# A nanobody against a Mollicutes thioredoxin

A tryptophan stands just ahead of the Cys-Gly-Pro-Cys motif of this thioredoxin from Mollicutes, with a broad indole ring that could in principle host aliphatic, aromatic or cationic partners. What should a nanobody (VHH) bring to such a target?

The target sequence: MAEMIKVSTKAEFDKLISEGKTFVDFNATWCGPCKMQMPLVHMLSQKTEGVKFIDLDVDLVPEVAQQYQIMSIPTLMLFEEGKELKKNVGFMDPTKLDNFIK

The starting nanobody: QVQLVESGGGLVQPGGSLRLSCAASGIDIEYSTTGWYRQAPGKQRELVARSIYGEPPAYADSVKGRFTISRDNDKSTVYLQMNSLKPEDTAVYYCNIAGDREASQGYSLSWGQGTQVTVSS

The two are predicted to dock like this:
């Protein structure tokens, strides 16, 4: 059972997204909508194989948030082989999450 | 449009003090989450201080007891008071204000262009 991967550096983040498919939850601990999003992302991770799931705290790793021009949280992104595939700004309900990761 | 302008940086000797200001326009800062970050040459940007409405401020361990975040709602300005400055505090300092875009949708993040602080003897 894979847990959300909490990264602490840009180097760690870059390595994780470089291979395969990676889902990223840009969030902060003080963000109410982010706290609502996280359980749904956890449930998605439990039923999705072949995708890494990253918890990116914008206070912990602001350099990554700056690099991807994250102007709002939560922001959810999907990467494949180091390249951005999809981006959603704001909270996603379970139906939208299921469609997003396809 | 939210616009943030940092000021108050400069050259100061170790042990000195500076007060940084972040003038905000286009956003009501009273109930916002505000913060200060810094980025030293060759290093990642890091959180220095965070102020959440209704909660005590939080600080990075490296600045606790030396730095104080505050705000003046009438002037739409966020402050960082920096005392007992060390060479390690040399960095570009950025303010950040997270405002509520839509009640349940999330928070917008706004960044300034930064102000340089140099601590050198």
């Amino acid at each position: 059972m894979a847990e959300m991967i909490k990264v602490s550096t840009k180097a760690e983040f870059d390595k994780l997204i470089s291979e395969g498919k990676t889902f990223v939850d840009f969030n902060a601990t003080w963000c109410g909508p982010c706290k609502m999003q996280m359980p749904l992302v956890h449930m998605l991770s439990q039923k999705t194989e072949g995708v890494k799931f990253i918890d990116l705290d914008v206070d912990l790793v602001p350099e990554v948030a700056q690099q991807y021009q994250i102007m709002s949280i939560p922001t959810l992104m999907l990467f494949e082989e180091g390249k951005e595939l999809k981006k959603n700004v704001g909270f996603m309900d379970p139906t939208k999450l299921d469609n997003f990761i396809k | 449009q939210v616009q943030l302008v940092e000021s108050g940086g400069g050259l100061v000797q170790p042990g000195g003090s500076l007060r940084l200001s972040c003038a905000a326009s286009g956003i009501d800062i009273e109930y916002s989450t505000t913060g200060w970050y810094r980025q030293a040459p060759g290093k990642q940007r890091e959180l220095v201080a965070r102020s959440i409405y209704g909660e005590p401020p939080a600080y990075a361990d490296s600045v606790k007891g030396r730095f104080t975040i505050s705000r003046d709602n009438d002037k739409s300005t966020v402050y960082l008071q920096m005392n007992s400055l060390k060479p390690e505090d040399t960095a570009v300092y950025y303010c950040n204000i997270a405002g509520d875009r839509e009640a349940s949708q999330g928070y917008s993040l706004s960044w300034g262009q930064g102000t340089q602080v140099t601590v050198s003897s």

Every structure and binding effect here is computed rather than measured, so any of them may be mistaken. Numbering runs sequentially along each chain and follows no antibody scheme. Each step mutates the parent, meaning the best design so far, and is judged against it. The starting design has no dependable pose on the target.

## The binder's three loops

What happens with R50S and I52L in CDR2, together with A98R in CDR3? The set is predicted to be harmful. It removes an arginine from one loop and adds one to another, but neither design settles on the target, so contacts offer no explanation. The parent stays.

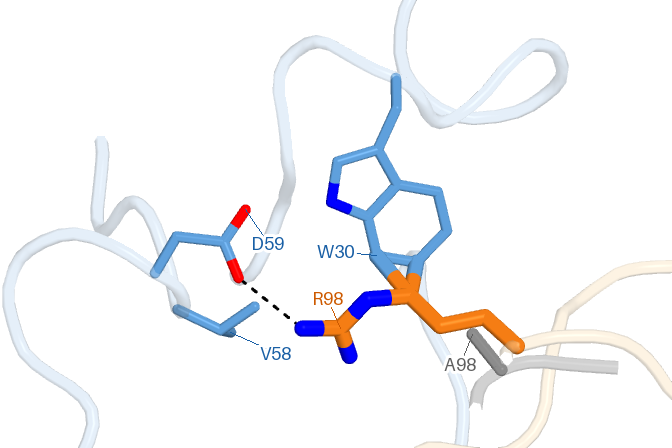
A98R beside the target's Trp30, Val58 and Asp59, with the old side chain gray, the new one orange and target residues blue. Here and below, any dashes link polar atoms that lie close in one sampled model; a bond that most other predictions lack is treated as absent in the text.

How does the binder take T33V in CDR1, with Q105S and L109P in CDR3? These mutations are expected to reduce affinity, and they are dropped. Proline removes the backbone NH at position 109, but there is still no reliable complex in which to judge that loss.

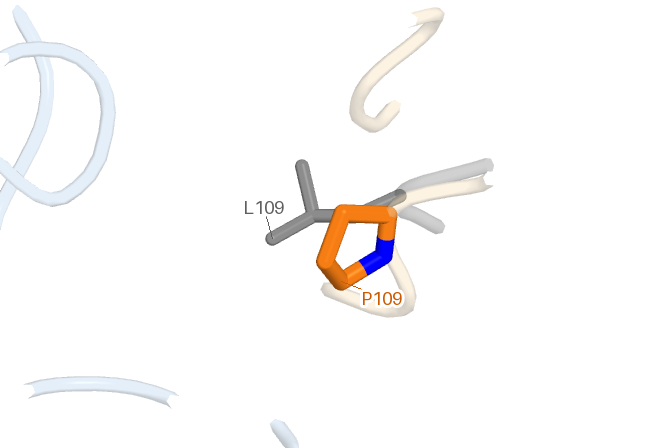
L109P, with the old binder laid onto the new pose and no target residue near enough to draw.

What if CDR3 alone changes, through G106R, Y107N and L109F? The prediction is again deleterious. The loop gains a charge and carries its aromatic ring two places further along, yet its position on the target remains uncertain. None of the three is kept.

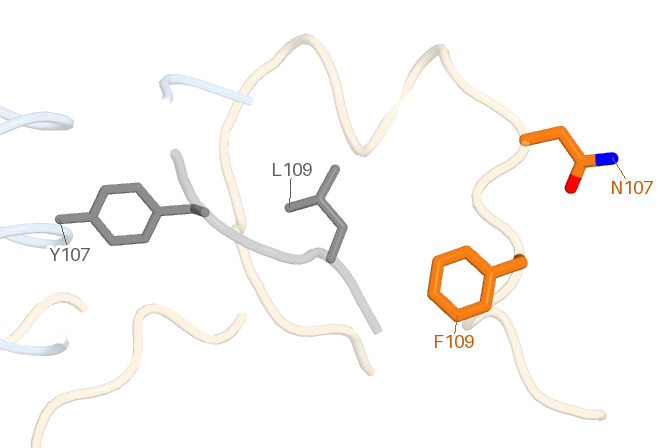
Y107N and L109F, with the old binder laid onto the new pose and no target residue within drawing range.

And what of R101D with Y107T, also in CDR3? This pair is predicted to be beneficial and becomes the parent. A well-defined pose appears. The binder's Asp101 hydrogen-bonds to the target's Ser72, while Thr107 makes a backbone hydrogen bond to that serine and pairs main chain to main chain with the target's Ile73. Threonine favors an extended backbone, which may suit such pairing, though either mutation could be responsible.

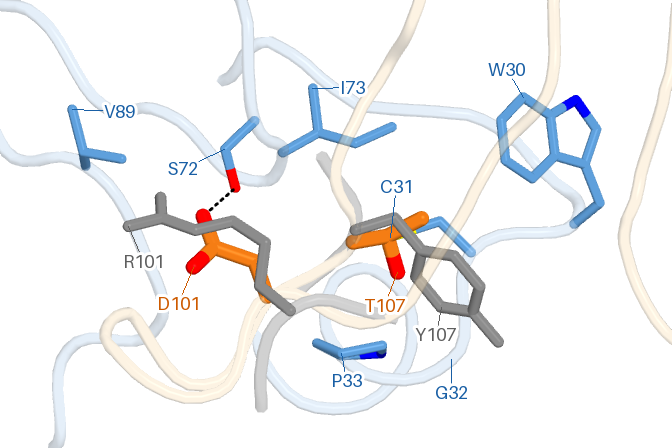
Y107T and R101D near the target's Trp30, Pro33, Ser72 and Ile73.

## Around the target's Trp30 and Ser72

What follows from I52Y, A98K and T107L? Together they are predicted to be very harmful, and the parent stands. In the parent, Ile52 and Ala98 both rest against the target's Trp30, and Thr107 holds its Ser72 and Ile73. The variant has no trustworthy pose. A tyrosine and a long, charged lysine may crowd the indole, but the leucine could share the blame.

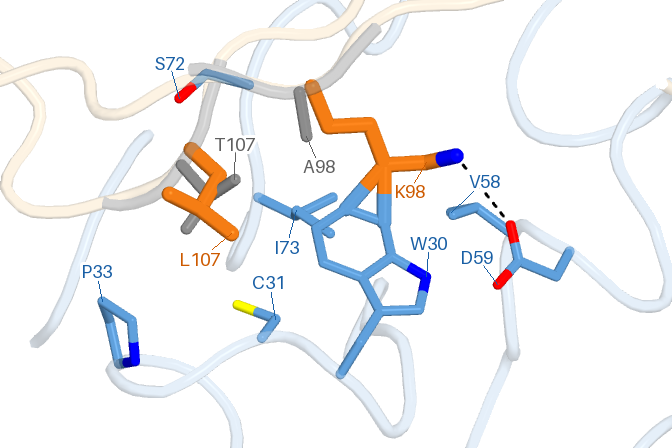
T107L and A98K among the target's Trp30, Asp59, Ser72 and Ile73.

Where do S104P, G106N and T107I lead? They are expected to reduce affinity sharply and are discarded. The parent's Ser104 hydrogen-bonds to the target's Ser72, leans on its Val89 and pairs with the backbone of its Phe91. Proline has neither a hydroxyl nor a backbone NH to offer. With Gly106 and Thr107 also replaced, the pose dissolves and no single cause can be picked out.

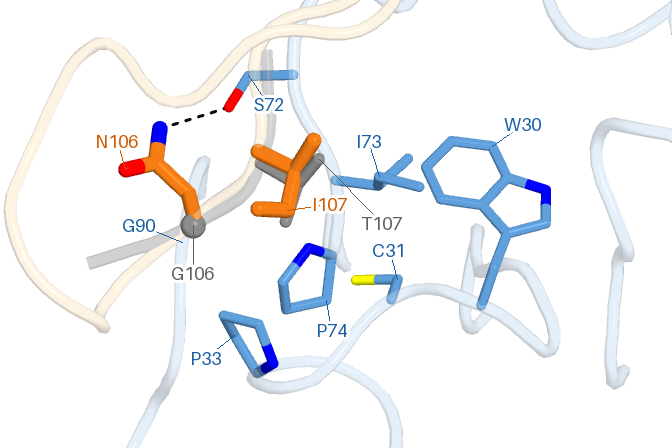
T107I and G106N beside the target's Pro33, Ser72, Ile73 and Pro74.

How about I52T with G106F? A strongly deleterious effect is predicted, so the parent remains. Threonine offers the target's Trp30 less hydrophobic surface than Ile52 does. Gly106 only grazes the target's Pro33, Ser72, Ile73 and Pro74, and a rigid phenyl ring may fit poorly among them. Both ideas are inferences, since the variant has no settled pose.

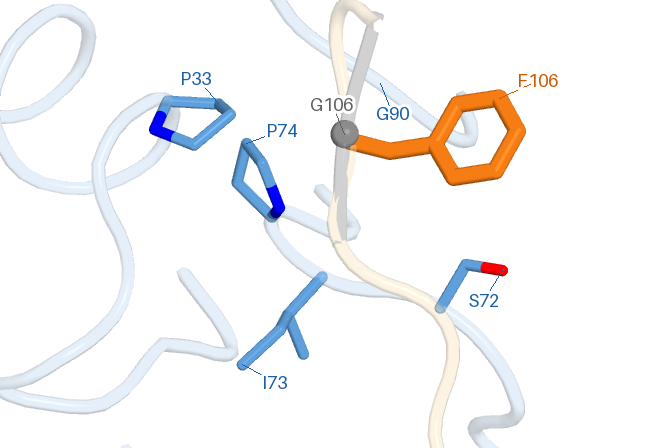
G106F against the target's Pro33, Ser72, Ile73 and Pro74.

What do D101N, Q105P and S108K do to CDR3? The combination is predicted to be highly harmful and is set aside. The pose is lost, although two of the old contacts are faint: Gln105 brushes the target's Pro33 and Phe91, and Ser108 its Met71 and Ser72. Asparagine removes the charge from Asp101's hydrogen bond to Ser72, and proline restricts the loop. Either might matter.

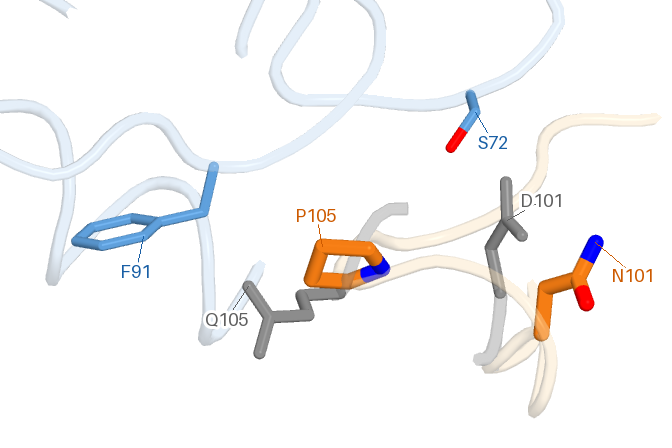
Q105P and D101N near the target's Ser72 and Phe91.

Next, what comes of R50I, S104F and S108N? Expected affinity falls steeply, and the parent is retained. The binder's Arg50 does two jobs, lying against the target's Trp30 and forming a salt bridge with its Asp59. Isoleucine could supply packing but no charge. The polar side chain at 104 goes too, and no convincing pose remains.

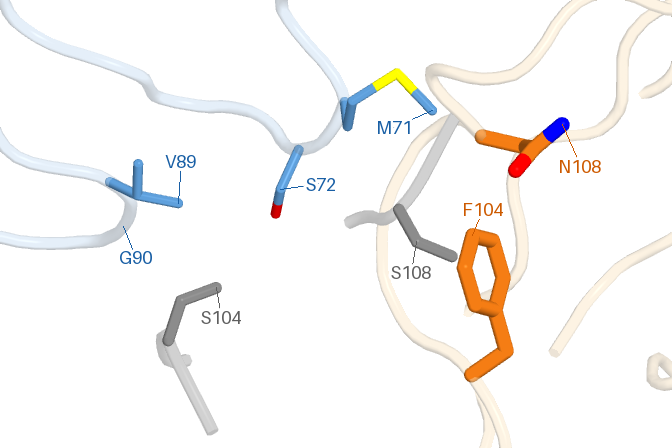
S104F and S108N laid onto the earlier design's pose, near the target's Met71, Ser72, Val89 and Gly90.

What about R50W, alongside S104G and G106L? This step is also predicted to be severely deleterious and is not kept. Tryptophan might stack on the target's Trp30, but it cannot form the salt bridge to Asp59. The pose again becomes uncertain, which fits a need for arginine without separating it from the CDR3 mutations.

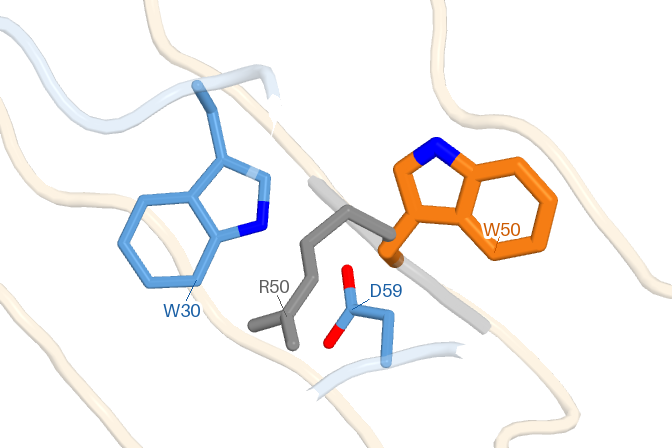
R50W laid onto the earlier design's pose, beside the target's Trp30 and Asp59.

## CDR3 along the target's Ser72 and Phe91

What is the effect of S104Q with Q105G? The pair is predicted to be harmful, leaving the parent in place. Gln104 still touches the target's Val89 but loses the serine's hydrogen bond to Ser72, and the backbone pairing with the target's Phe91 passes from position 104 to Gly105. Elsewhere the binder's Gln44 and Trp111 reach the target's Thr9 and Pro62, respectively. These gains apparently do not pay for the rearrangement.

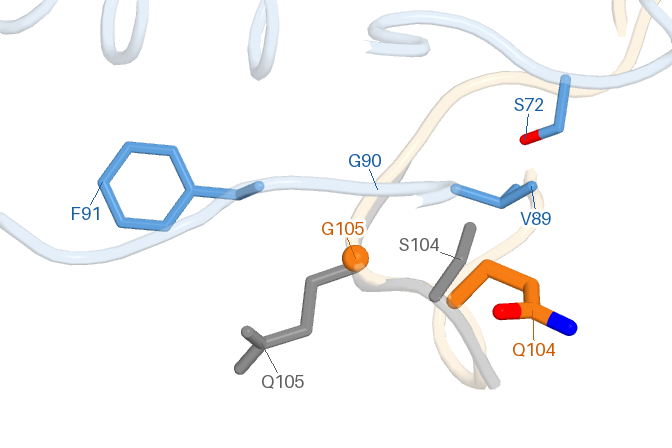
S104Q and Q105G near the target's Ser72, Val89, Gly90 and Phe91.

How does Q105G fare in the company of R50E and T107Y? A large reduction in affinity is expected, and the step is rejected. Glutamate puts a negative charge where Arg50 pairs with the target's Asp59, so repulsion is plausible. Position 107 also returns to the tyrosine of the starting design. As with that design, no reliable pose emerges.

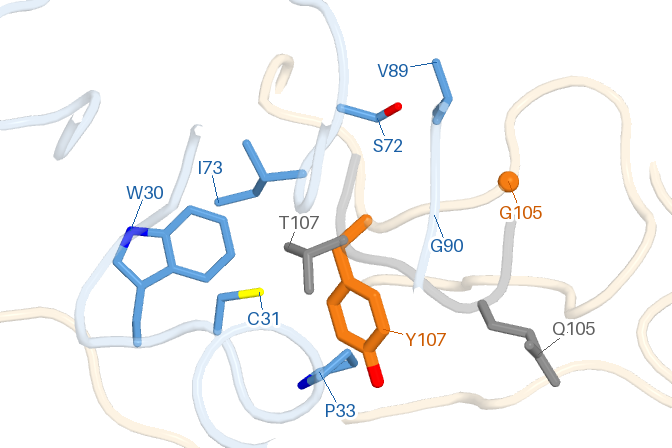
T107Y and Q105G near the target's Trp30, Pro33, Ser72 and Ile73.

What if Q105G comes with D100E and S108K instead? These three are predicted to be helpful and are carried forward. The contacts do little to explain why. Glu100, like the aspartate, has no steady partner. Gly105 still skims the target's Pro33 but leaves Phe91, and Lys108 meets the target's Met71 and Ser72 as lightly as serine does. The binder's Ser104 even loses its backbone bond to Phe91.

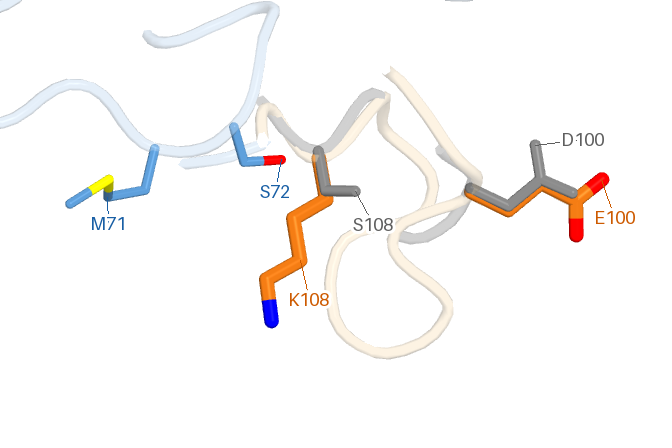
S108K and D100E, with the target's Met71 and Ser72.

What do I52M, S104Y and T107Y make of this parent? They are predicted to be strongly deleterious and are left behind. Met52 keeps contact with the target's Trp30, while Tyr104 keeps Val89 but gives up the hydrogen bond to Ser72. Tyr107 preserves the backbone bonds and adds packing against the target's Trp30, Cys31 and Pro33. The framework's Tyr37, Gln44 and Arg45 also reach the target's Asp59, Lys10 and Pro62, respectively. The larger side chains may fit with strain; evidently more contact need not mean better predicted binding.

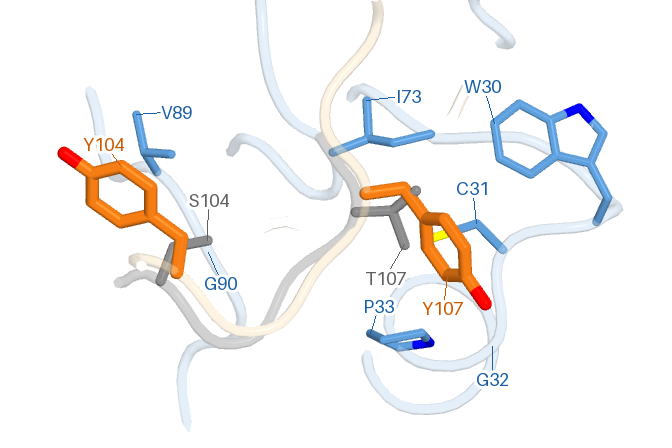
T107Y and S104Y among the target's Trp30, Cys31, Pro33 and Val89.

## CDR1, CDR2 and the middle of CDR3

What happens when T33P in CDR1 joins I52V and Y53P in CDR2? The trio is expected to enhance affinity and gives a new parent. The binder's Pro33 and Val52 lie against the target's Trp30, as threonine and isoleucine do before them, and position 53 has no lasting contact either way. Compact nonpolar side chains suit an indole, and prolines may steady the loops, but the unchanged contacts cannot assign the credit.

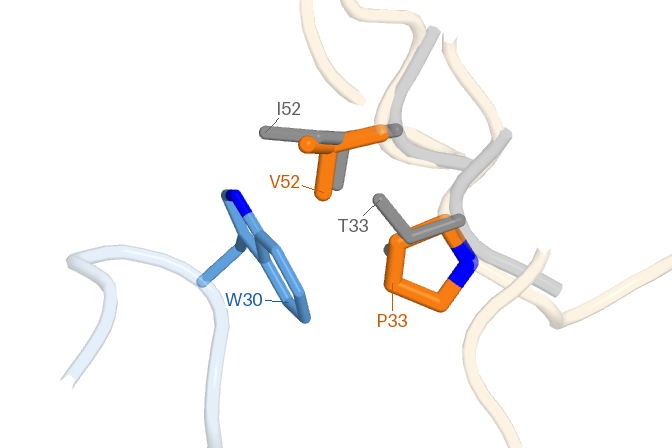
T33P and I52V beside the target's Trp30.

How do P33V and G106L work together? The prediction is that they are very harmful, so the parent holds. Val33 stays on the target's Trp30, and Leu106 turns glycine's glancing contacts into packing against the target's Ser72, Val89 and Gly90. However, the binder's Asp101 and Thr107 lose their hydrogen bonds to Ser72, and Ser104 leaves Val89, as though displaced. Framework gains, Tyr37 on the target's Asp59 and Gln44 on its Thr9 and Lys10, do not compensate.

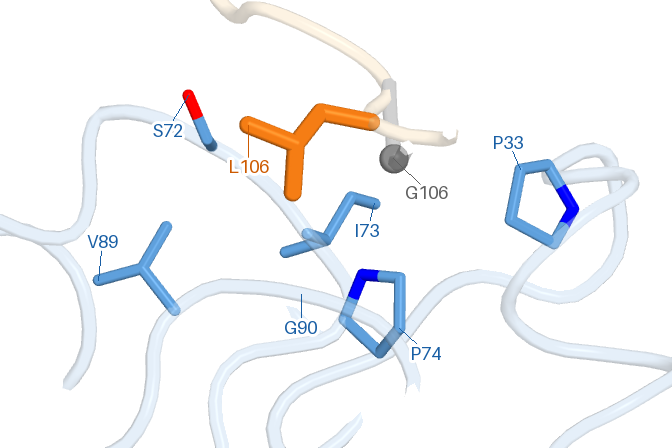
G106L among the target's Ser72, Val89 and Gly90, with Pro33, Ile73 and Pro74 nearby.

And if P33V is paired with D28T? This too is predicted to be harmful, though less so, and is dropped. The binder's position 28 has no steady target contact as either residue, and valine meets the target's Trp30 as proline does. Contacts give no reason. Lost rigidity in CDR1 is one guess, but D28T may contribute.

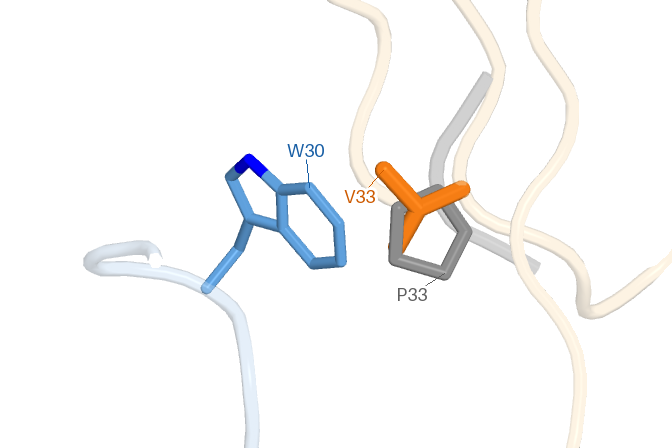
P33V next to the target's Trp30.

What does the binder do with P33V, A58K and G106L? Affinity is expected to drop greatly, and the parent is unchanged. Lys58 finds no steady partner, just like alanine, and Val33 remains on the target's Trp30. Leu106 again lies against the target's Ser72, Val89 and Gly90, with the same losses at the binder's Asp101, Ser104 and Thr107. Tyr37, Glu100 and Thr107 gain packing on the target's Asp59, Pro33 and Ile73, respectively, to no net benefit.

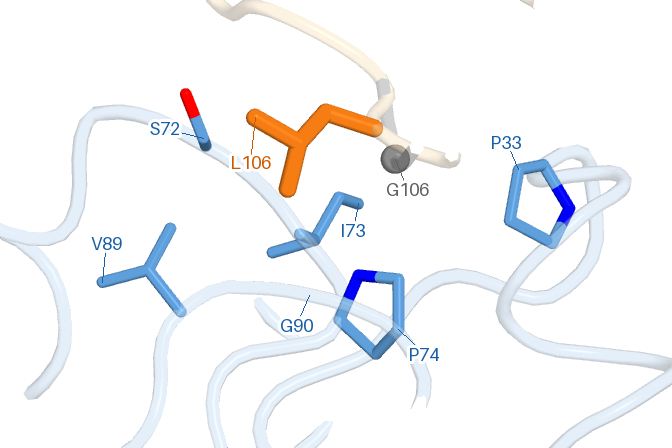
G106L beside the target's Ser72, Ile73, Val89 and Gly90.

What about G106L with E102P and S104L? This set is predicted to be beneficial and is kept. Leu106 now packs against the target's Ser72 alone. Leu104 gives up serine's contacts with Ser72 and Val89 and just brushes Gly90, while position 102 still has no steady partner. The binder's Gly105 gains backbone pairing with the target's Phe91, and Glu100 settles against the target's Pro33.

Asp101 and Thr107 lose their hydrogen bonds to Ser72 here too, so those losses alone cannot explain the earlier results with Leu106. Perhaps the leucine suits a loop reshaped at 102 and 104, or depends on the binder keeping Pro33.

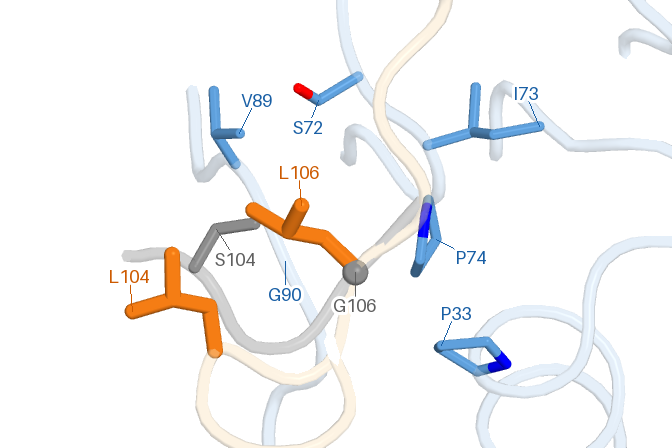
G106L and S104L near the target's Ser72, Val89 and Gly90.

## What this target wants

That last design is the best overall, with a confidently modelled interface and far better predicted binding than the start. It carries T33P, I52V, Y53P, D100E, R101D, E102P, S104L, Q105G, G106L, Y107T and S108K.

Its sequence: QVQLVESGGGLVQPGGSLRLSCAASGIDIEYSPTGWYRQAPGKQRELVARSVPGEPPAYADSVKGRFTISRDNDKSTVYLQMNSLKPEDTAVYYCNIAGEDPALGLTKLSWGQGTQVTVSS

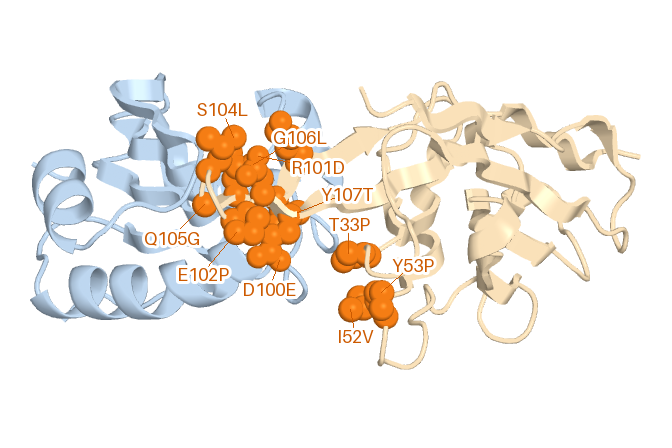
The whole final complex, with the target pale blue, the binder pale orange and side chains that differ from the start as orange spheres.

The predictions favor surrounding the target's Trp30 with small to medium nonpolar side chains, here the binder's Pro33, Val52, Ala98 and Leu109. They also favor Arg50, which both lies against the indole and pairs with the target's Asp59. The framework extends this patch: Tyr37 hydrogen-bonds to Asp59 and Leu47 packs against it, Tyr37 and Arg45 meet the target's Pro62, and Gln44 meets its Glu63.

From CDR3, the favored design asks chiefly for backbone hydrogen bonds, joining Gly105, Thr107 and Leu109 to the target's Phe91, Ile73 and Met71, respectively. Leu109 also packs against the target's Met71 and Ile73, Leu106 against its Ser72, and Glu100 against its Pro33. Hydrogen bonds to Ser72 appear dispensable.

The predictions discourage replacing Arg50 or the binder's Pro33, enlarging position 52 or 98, and putting an aromatic ring at 104, 106 or 107. Each of these warnings comes from mutations made in combination, so each is tentative. Leucine at 106 is favored only in one setting, alongside the binder's Pro33, Pro102 and Leu104, which argues for judging this loop as a whole.